The surface covered by this antibody Fv lay along one helix of the chemotaxis protein CheY from Hyphomicrobiales and spread onto neighboring loops. All structures and binding outcomes described here were computational predictions, not measurements.

Target: MPDELVTILYADDDEDILSVATLSLEMVGGFTVNTCRSGREAIEEARRLRPDLIMLDVMMPGMDGPTAMGKIKADPDLAGIPVILLTARVRGAEVGEYLTLGADGVIAKPFDPMRLSDEVRGIWARAKAGGPPADAP

Starting binder: VH: DVKLVESGGGLVKLGGSLKLSCAASGFNIGKSVMSWVRQTPEKRLELVATIILLTNSSYHPDTMKGRFTISRDNAKNTLYLQMSSLKSEDTALYYCARGMPELYVILGYWGQGTTLTVSS VL: DVVMTQTPLSLPVSLGDPASISCRSSQSLLRGNGKDNLHWYLQKPGQSPKLLIYKVSNRHSGVPDKFSGSGSGTDFTLKISRVEAEDQGVYFCSQIYKFDITFGGGTKLEIK

Backbone model:
């Protein structure tokens, strides 16, 4: 039973963003990061890897992040894994919608590589504490 | 073939300013992680600054904060280090370095360095 | 801040003999992903530093297998099985944490 965040799966169709996020999460956070480039791949890799956390870009071709999140949360084997959505759109109504859809946190892009790991760890810890968030992250 | 050539070093008075250049070839700096590392007269190696050029995000150790600014000109494939409020302990050989492509911050490529001497 | 301490500072070695260099960090370098971010560089006389070993034990391209790295947590070792003239120089260990890079003070290896 892991009480710590070790493995992260991150899906984003932008290879440059994947590279920067991987650099940040591994070098600052000490996490093991697996990447993929679509929502469909994220579901497949989540089943294979059973990561401690799933991060999904909102805007991906084919299956977008919110749709992939819905399928992950509906799968009994994956539903317990916290999901963070990443978005360029940070208006409160849009963030609220993602949280209502079941996201455990929302991170604005562009993110600060120096702070991403702390933000991710905080969201994960709140999700594992077992309550719905009292406030948006 | 990755090549890094530093220039701009010289003799500067206490409190002065100087801008170092690093001309890069064999790769595109715009998608790289690059650093300035200095070697003191005592031969100690110290990080001066790192930049993630894709995001223009930079890191400076606390001892360097506020005095040194890392920047770039992508069209010239050149990295810069603007130094101000120079102190005697800034006397050093300044290297430009690039991270390995798959490991980013692990400095696999180094230039030959350019010398800064700060005098009273 | 992480302080890296190297011993010995000076290492005279007879040609063909083995050599061992120690690097100790002021705090554990062990990461959640099980990979210590500890690296070794060699600076030959008149040259810039060159990466020798990364992430404790991985030899960089072109580095002979006589160089090996080991260790975990706070204690790390670089071994050279048979020292040759071209191995002379200053060896530095280095660690990376949150984009900060710190170096040991160096070990000067000389053929005596």

The helix presented D16 and S19, then a largely hydrophobic stretch of V20, L23, M27 and V28, with P113 and M114 on a loop alongside. Target residues carry no prefix, while H: and L: mark the binder's heavy and light chains, each numbered sequentially. Every variant was compared with the parent sequence, the best design up to that point.

The first variant combined H:Y104F, L:G32S and L:F99L. The tyrosine had hydrogen-bonded to S19 and leaned on L23, the glycine had grazed V6 and G30, and the phenylalanine had rested against L23, V28, P113 and M114. The predicted effect on binding was detrimental. No reliable pose emerged, though losing the hydroxyl or the light-chain ring could have been responsible.

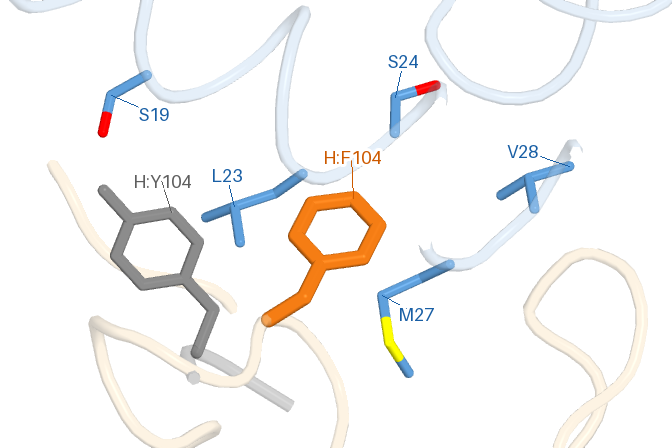
H:Y104F near S19, L23 and M27, with the old side chain gray, the new one orange and target residues blue. The close-ups each come from a single predicted structure, whose polar contacts are dashed; the text goes by what most predictions agree on, which may be fewer bonds.

L:F99S came alone, replacing the ring that spanned L23, V28, P113 and M114. Adding it to the binder was expected to make binding much weaker. The complex could not be modelled with confidence, probably because a small polar serine cannot fill that hydrophobic junction of helix and loop.

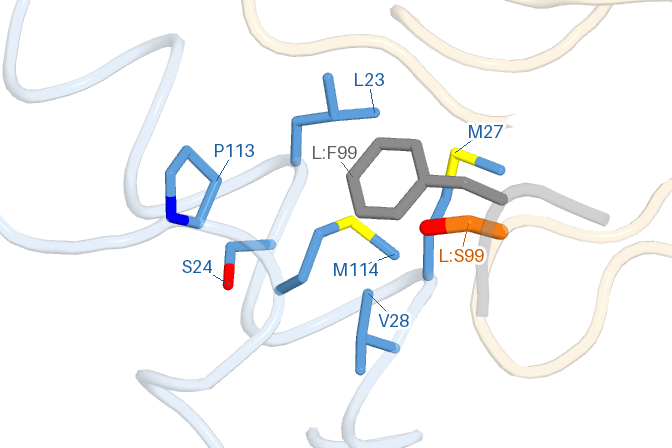
L:F99S with L23, V28, P113 and M114.

Next came H:S57R, L:R31N and L:N33S. The serine had touched P113, the arginine had hydrogen-bonded to the M27 backbone, and the asparagine had lain along G30 to T32, bonding to their backbone. Put simply, the binder was predicted to stick far less tightly. Its placement was uncertain, and lost backbone bonds were only one possible cause.

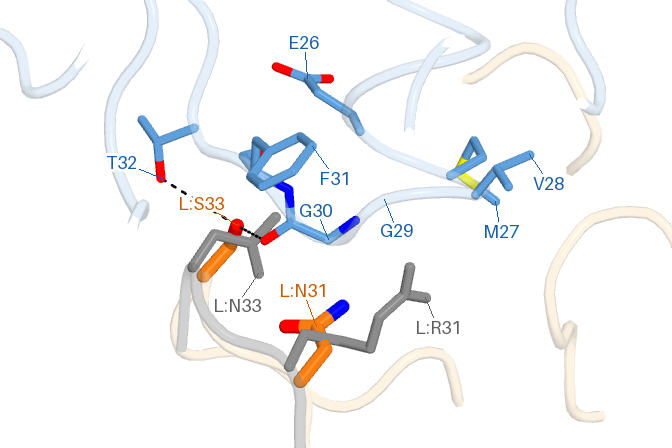
L:N33S and L:R31N beside M27, G30, F31 and T32.

H:L53R replaced a CDR-H2 leucine that had no steady contact with the target. Applied to this binder, it was predicted to be beneficial, and it was carried forward. The arginine hydrogen-bonded to S19 and lay against L23, which suggested that a long aliphatic stem with a polar tip suited this spot. H:I52 and H:Y59 also picked up M114, while H:K31 lost its salt bridge to D16.

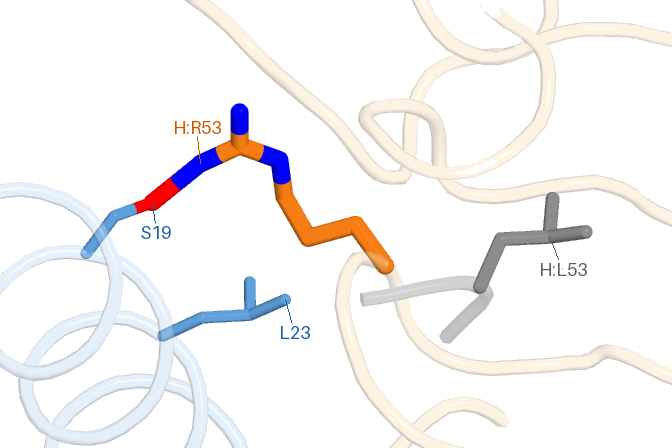
H:L53R with S19 and L23.

H:G30R, H:L54F, H:Y104P and L:G34R were tried together. Neither glycine had made steady contact, the leucine had covered D16 and V20, and the tyrosine had engaged S19 and L23. After these changes the predicted affinity was higher, and all four entered the parent sequence. H:R30 formed a salt bridge with D16 and L:R34 with E26. H:F54 extended the packing to S19, and H:P104 kept L23 without the tyrosine's hydrogen bond. L:R31 let go of the target backbone. Pairing with acids at both ends of the helix plausibly helped, but no change was isolated.

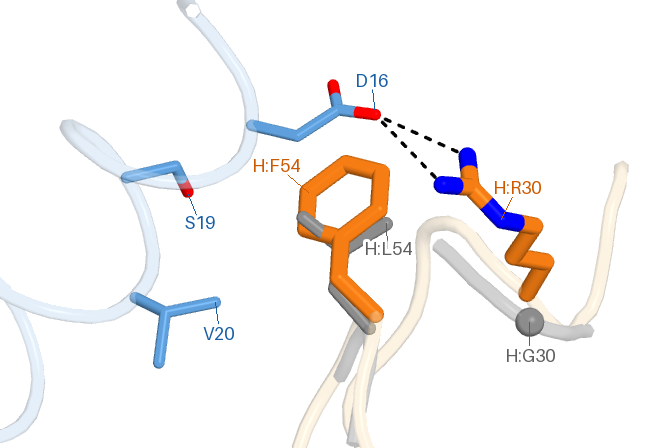
H:L54F and H:G30R with D16, S19 and V20.

Another variant brought H:F54M, L:K98E and L:F99L. H:F54 had covered D16, S19 and V20, the lysine had met M27 and V28, and L:F99 had contacted L23, M27, V28 and M114. Carrying these changes, the binder was predicted to bind far worse than the parent sequence. It had no dependable pose. Giving up both rings, or bringing a carboxylate toward an already acidic target, might have explained this.

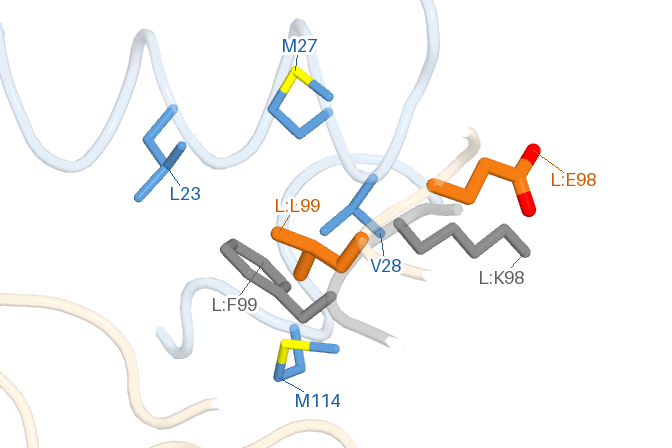
L:F99L and L:K98E with L23, M27, V28 and M114.

H:F54W and L:F99I altered the same two rings, joined by H:V105I at a valine that sat against M27. The computed effect on binding was strongly detrimental. Again the binder could not be placed reliably. Branched isoleucine may have been a poor substitute for the flat L:F99, although the added bulk at the other positions could also have mattered.

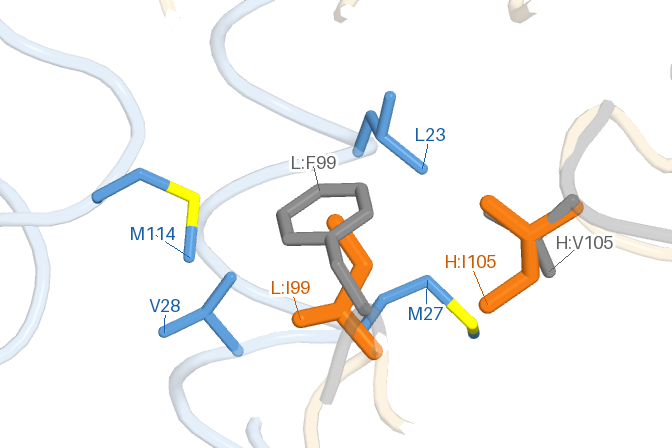
L:F99I and H:V105I with L23, M27, V28 and M114.

H:I52L, H:F54Y, H:Y59L and L:G32A followed. H:I52 and H:Y59 had both touched M114, H:F54 still covered D16 to V20, and the glycine had brushed G30. Adding this set was expected to make binding much weaker. H:Y54 kept the phenylalanine's contacts, but H:L52 shifted to P113, and neither H:L59 nor L:A32 held the target. H:R53 lost L23, and H:S57 lost a hydrogen bond to D112. Uncovering M114 and loosening CDR-H2 seemed a likely cost.

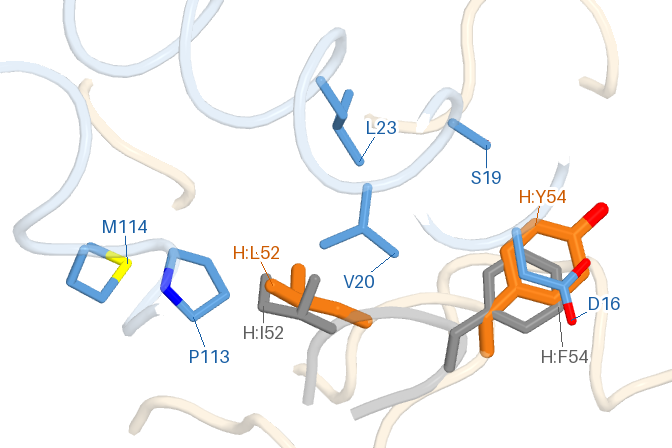
H:F54Y and H:I52L with D16, S19, V20, P113 and M114.

H:R53V, on its own, replaced the arginine that bonded to S19 and lay against L23. Put simply, it was predicted to make the binder stick far less tightly. No trustworthy pose resulted. Valine presumably lacked the reach, and it had no side-chain donor to offer S19.

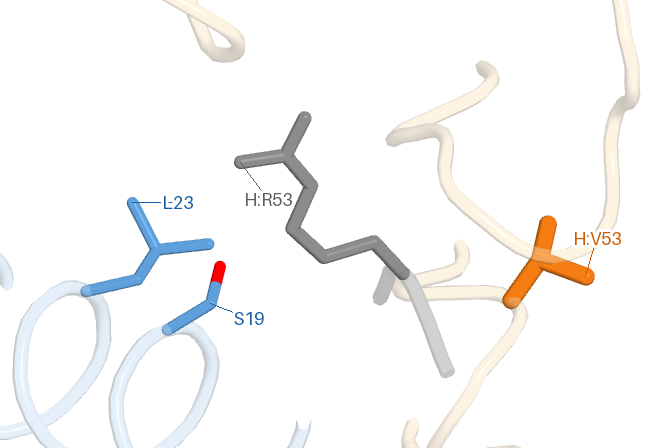
H:R53V laid onto the earlier design's pose, with S19 and L23.

H:I52V, H:F54L and L:N33H changed residues that had respectively touched M114, covered D16, S19 and V20, and hydrogen-bonded to T32. Applied to this binder, they were predicted to be detrimental. The valine moved to P113, the leucine missed S19, the histidine only skimmed G30, and H:R53 slipped off L23. Several small losses probably added up.

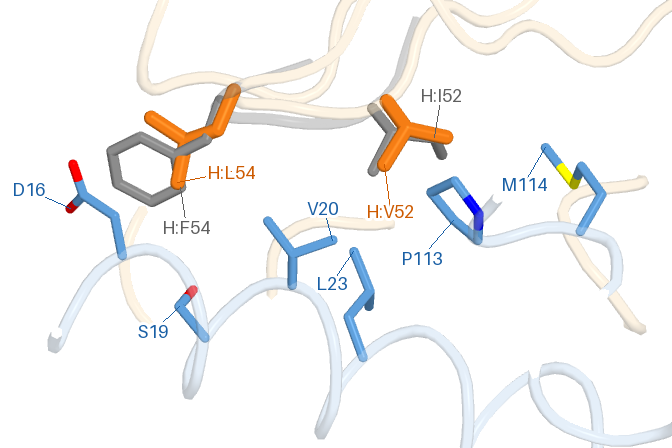
H:F54L and H:I52V with D16, S19, V20, P113 and M114.

Then came H:S32A, H:V33D and H:V105M. The serine had no steady contact, H:V33 barely reached L23, and H:V105 rested on M27. After these changes the modelled affinity was higher, and all three were kept. Each new residue had the same contacts as its predecessor, leaving the gain unexplained. A flexible methionine might simply have fitted M27 more closely.

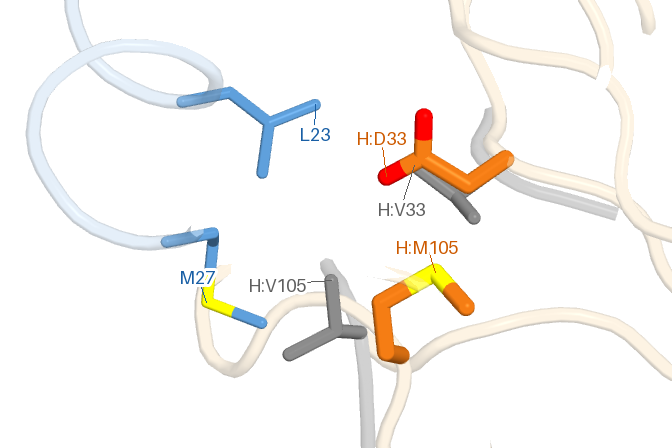
H:V105M and H:V33D with L23 and M27.

H:E102T changed a CDR-H3 glutamate with no steady target contact. Carrying it, the binder was predicted to bind about like the parent sequence, which was retained. The threonine also stayed clear of the target, probably explaining the indifference, although H:F54 lost touch with V20.

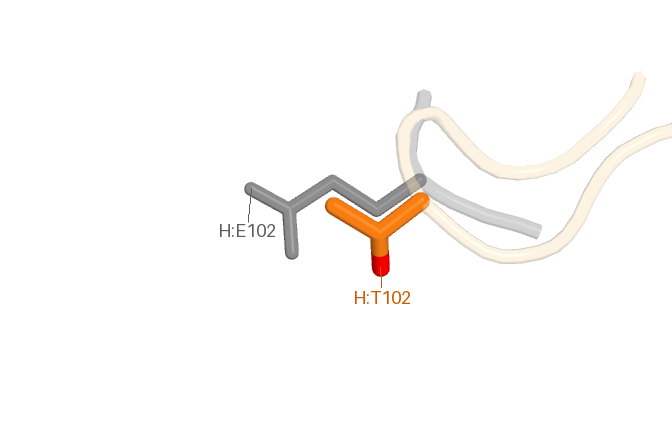
H:E102T, with no target residue close enough to draw.

H:S57Y put a ring where serine had touched P113. Its predicted effect on binding was roughly neutral, and it was not adopted. The tyrosine reached both P113 and M114, while H:I52 traded P113 for L23. The extra coverage apparently was not enough alone.

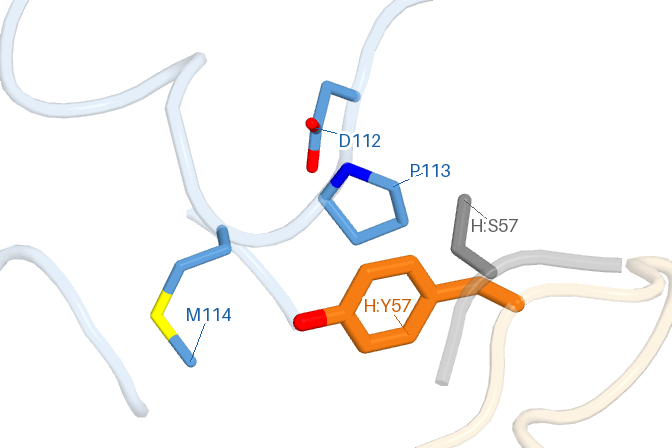
H:S57Y with D112, P113 and M114.

H:S57Y returned at the serine beside P113, now with H:L103P and H:I106V, at CDR-H3 positions lacking steady target contacts. Adding the three was expected to make binding tighter, and they were carried forward. H:Y57 and H:I52 behaved as in the previous variant, while L:N33 gained a backbone hydrogen bond to G30 and L:R34 regained its salt bridge with E26. Since the tyrosine alone had been neutral, the CDR-H3 changes seemed to contribute. Neither engaged the target, so they may have acted by shaping the loop.

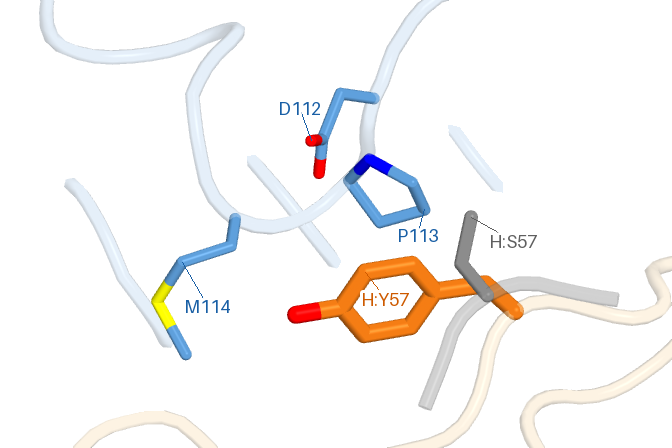
H:S57Y with the target loop residues D112, P113 and M114.

H:R53L, L:N33H and L:K98I were combined next. The arginine had engaged S19 and L23, the asparagine had hydrogen-bonded to the backbone of G30 and F31, and the lysine had lain against V28 and M114. Put simply, the binder was predicted to stick far less tightly. The leucine and isoleucine preserved the packing, but the S19 bond disappeared, the histidine exchanged its backbone bonds for contact with V6, and L:F99 lost P113. Packing apparently could not make up for the missing hydrogen bonds.

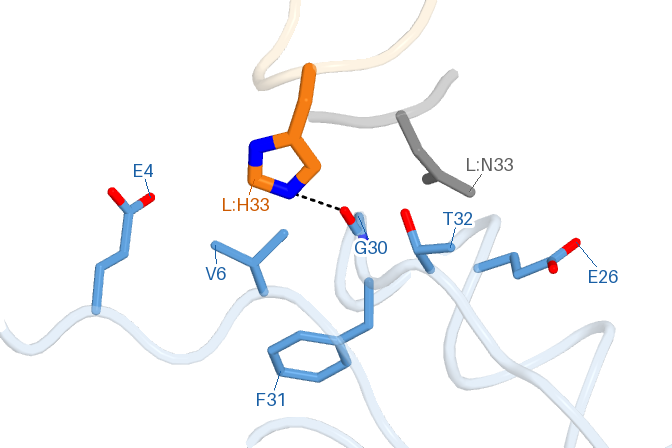
L:N33H with V6, G30, F31 and T32.

The best design was therefore the one completed by H:S57Y, H:L103P and H:I106V. It had a confidently modelled interface and was predicted to bind far better than the starting binder.

Final binder: VH: DVKLVESGGGLVKLGGSLKLSCAASGFNIRKADMSWVRQTPEKRLELVATIIRFTNYSYHPDTMKGRFTISRDNAKNTLYLQMSSLKSEDTALYYCARGMPEPPMVLGYWGQGTTLTVSS VL: DVVMTQTPLSLPVSLGDPASISCRSSQSLLRGNRKDNLHWYLQKPGQSPKLLIYKVSNRHSGVPDKFSGSGSGTDFTLKISRVEAEDQGVYFCSQIYKFDITFGGGTKLEIK

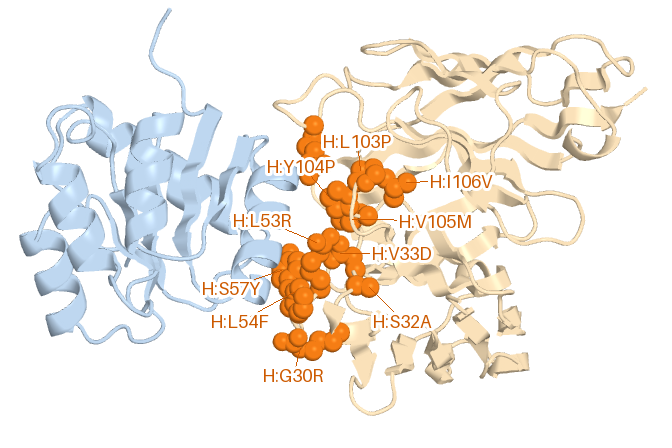
The final complex, with the target pale blue, the binder pale orange and side chains that differ from the start as orange spheres.

For this target, the predictions favored hydrophobic cover over L23, M27, V28, P113 and M114, bordered by polar contacts. The clearest preferences, each supported by a single change, were phenylalanine at L:F99, between helix and loop, and arginine at H:R53, reaching S19 across L23. Evidence from combined changes favored H:R30 and L:R34 opposite D16 and E26, H:F54 over V20, H:P104 and H:M105 against M27, H:Y57 and H:Y59 near M114, and L:N33 along the backbone of G30 and F31.

The changes to avoid were serine at L:F99 and short or purely hydrophobic replacements for H:R53. Every variant that swapped L:F99 for an aliphatic residue, or replaced H:F54, H:I52, L:N33 or L:K98, was also predicted to bind worse, though always in company with other changes.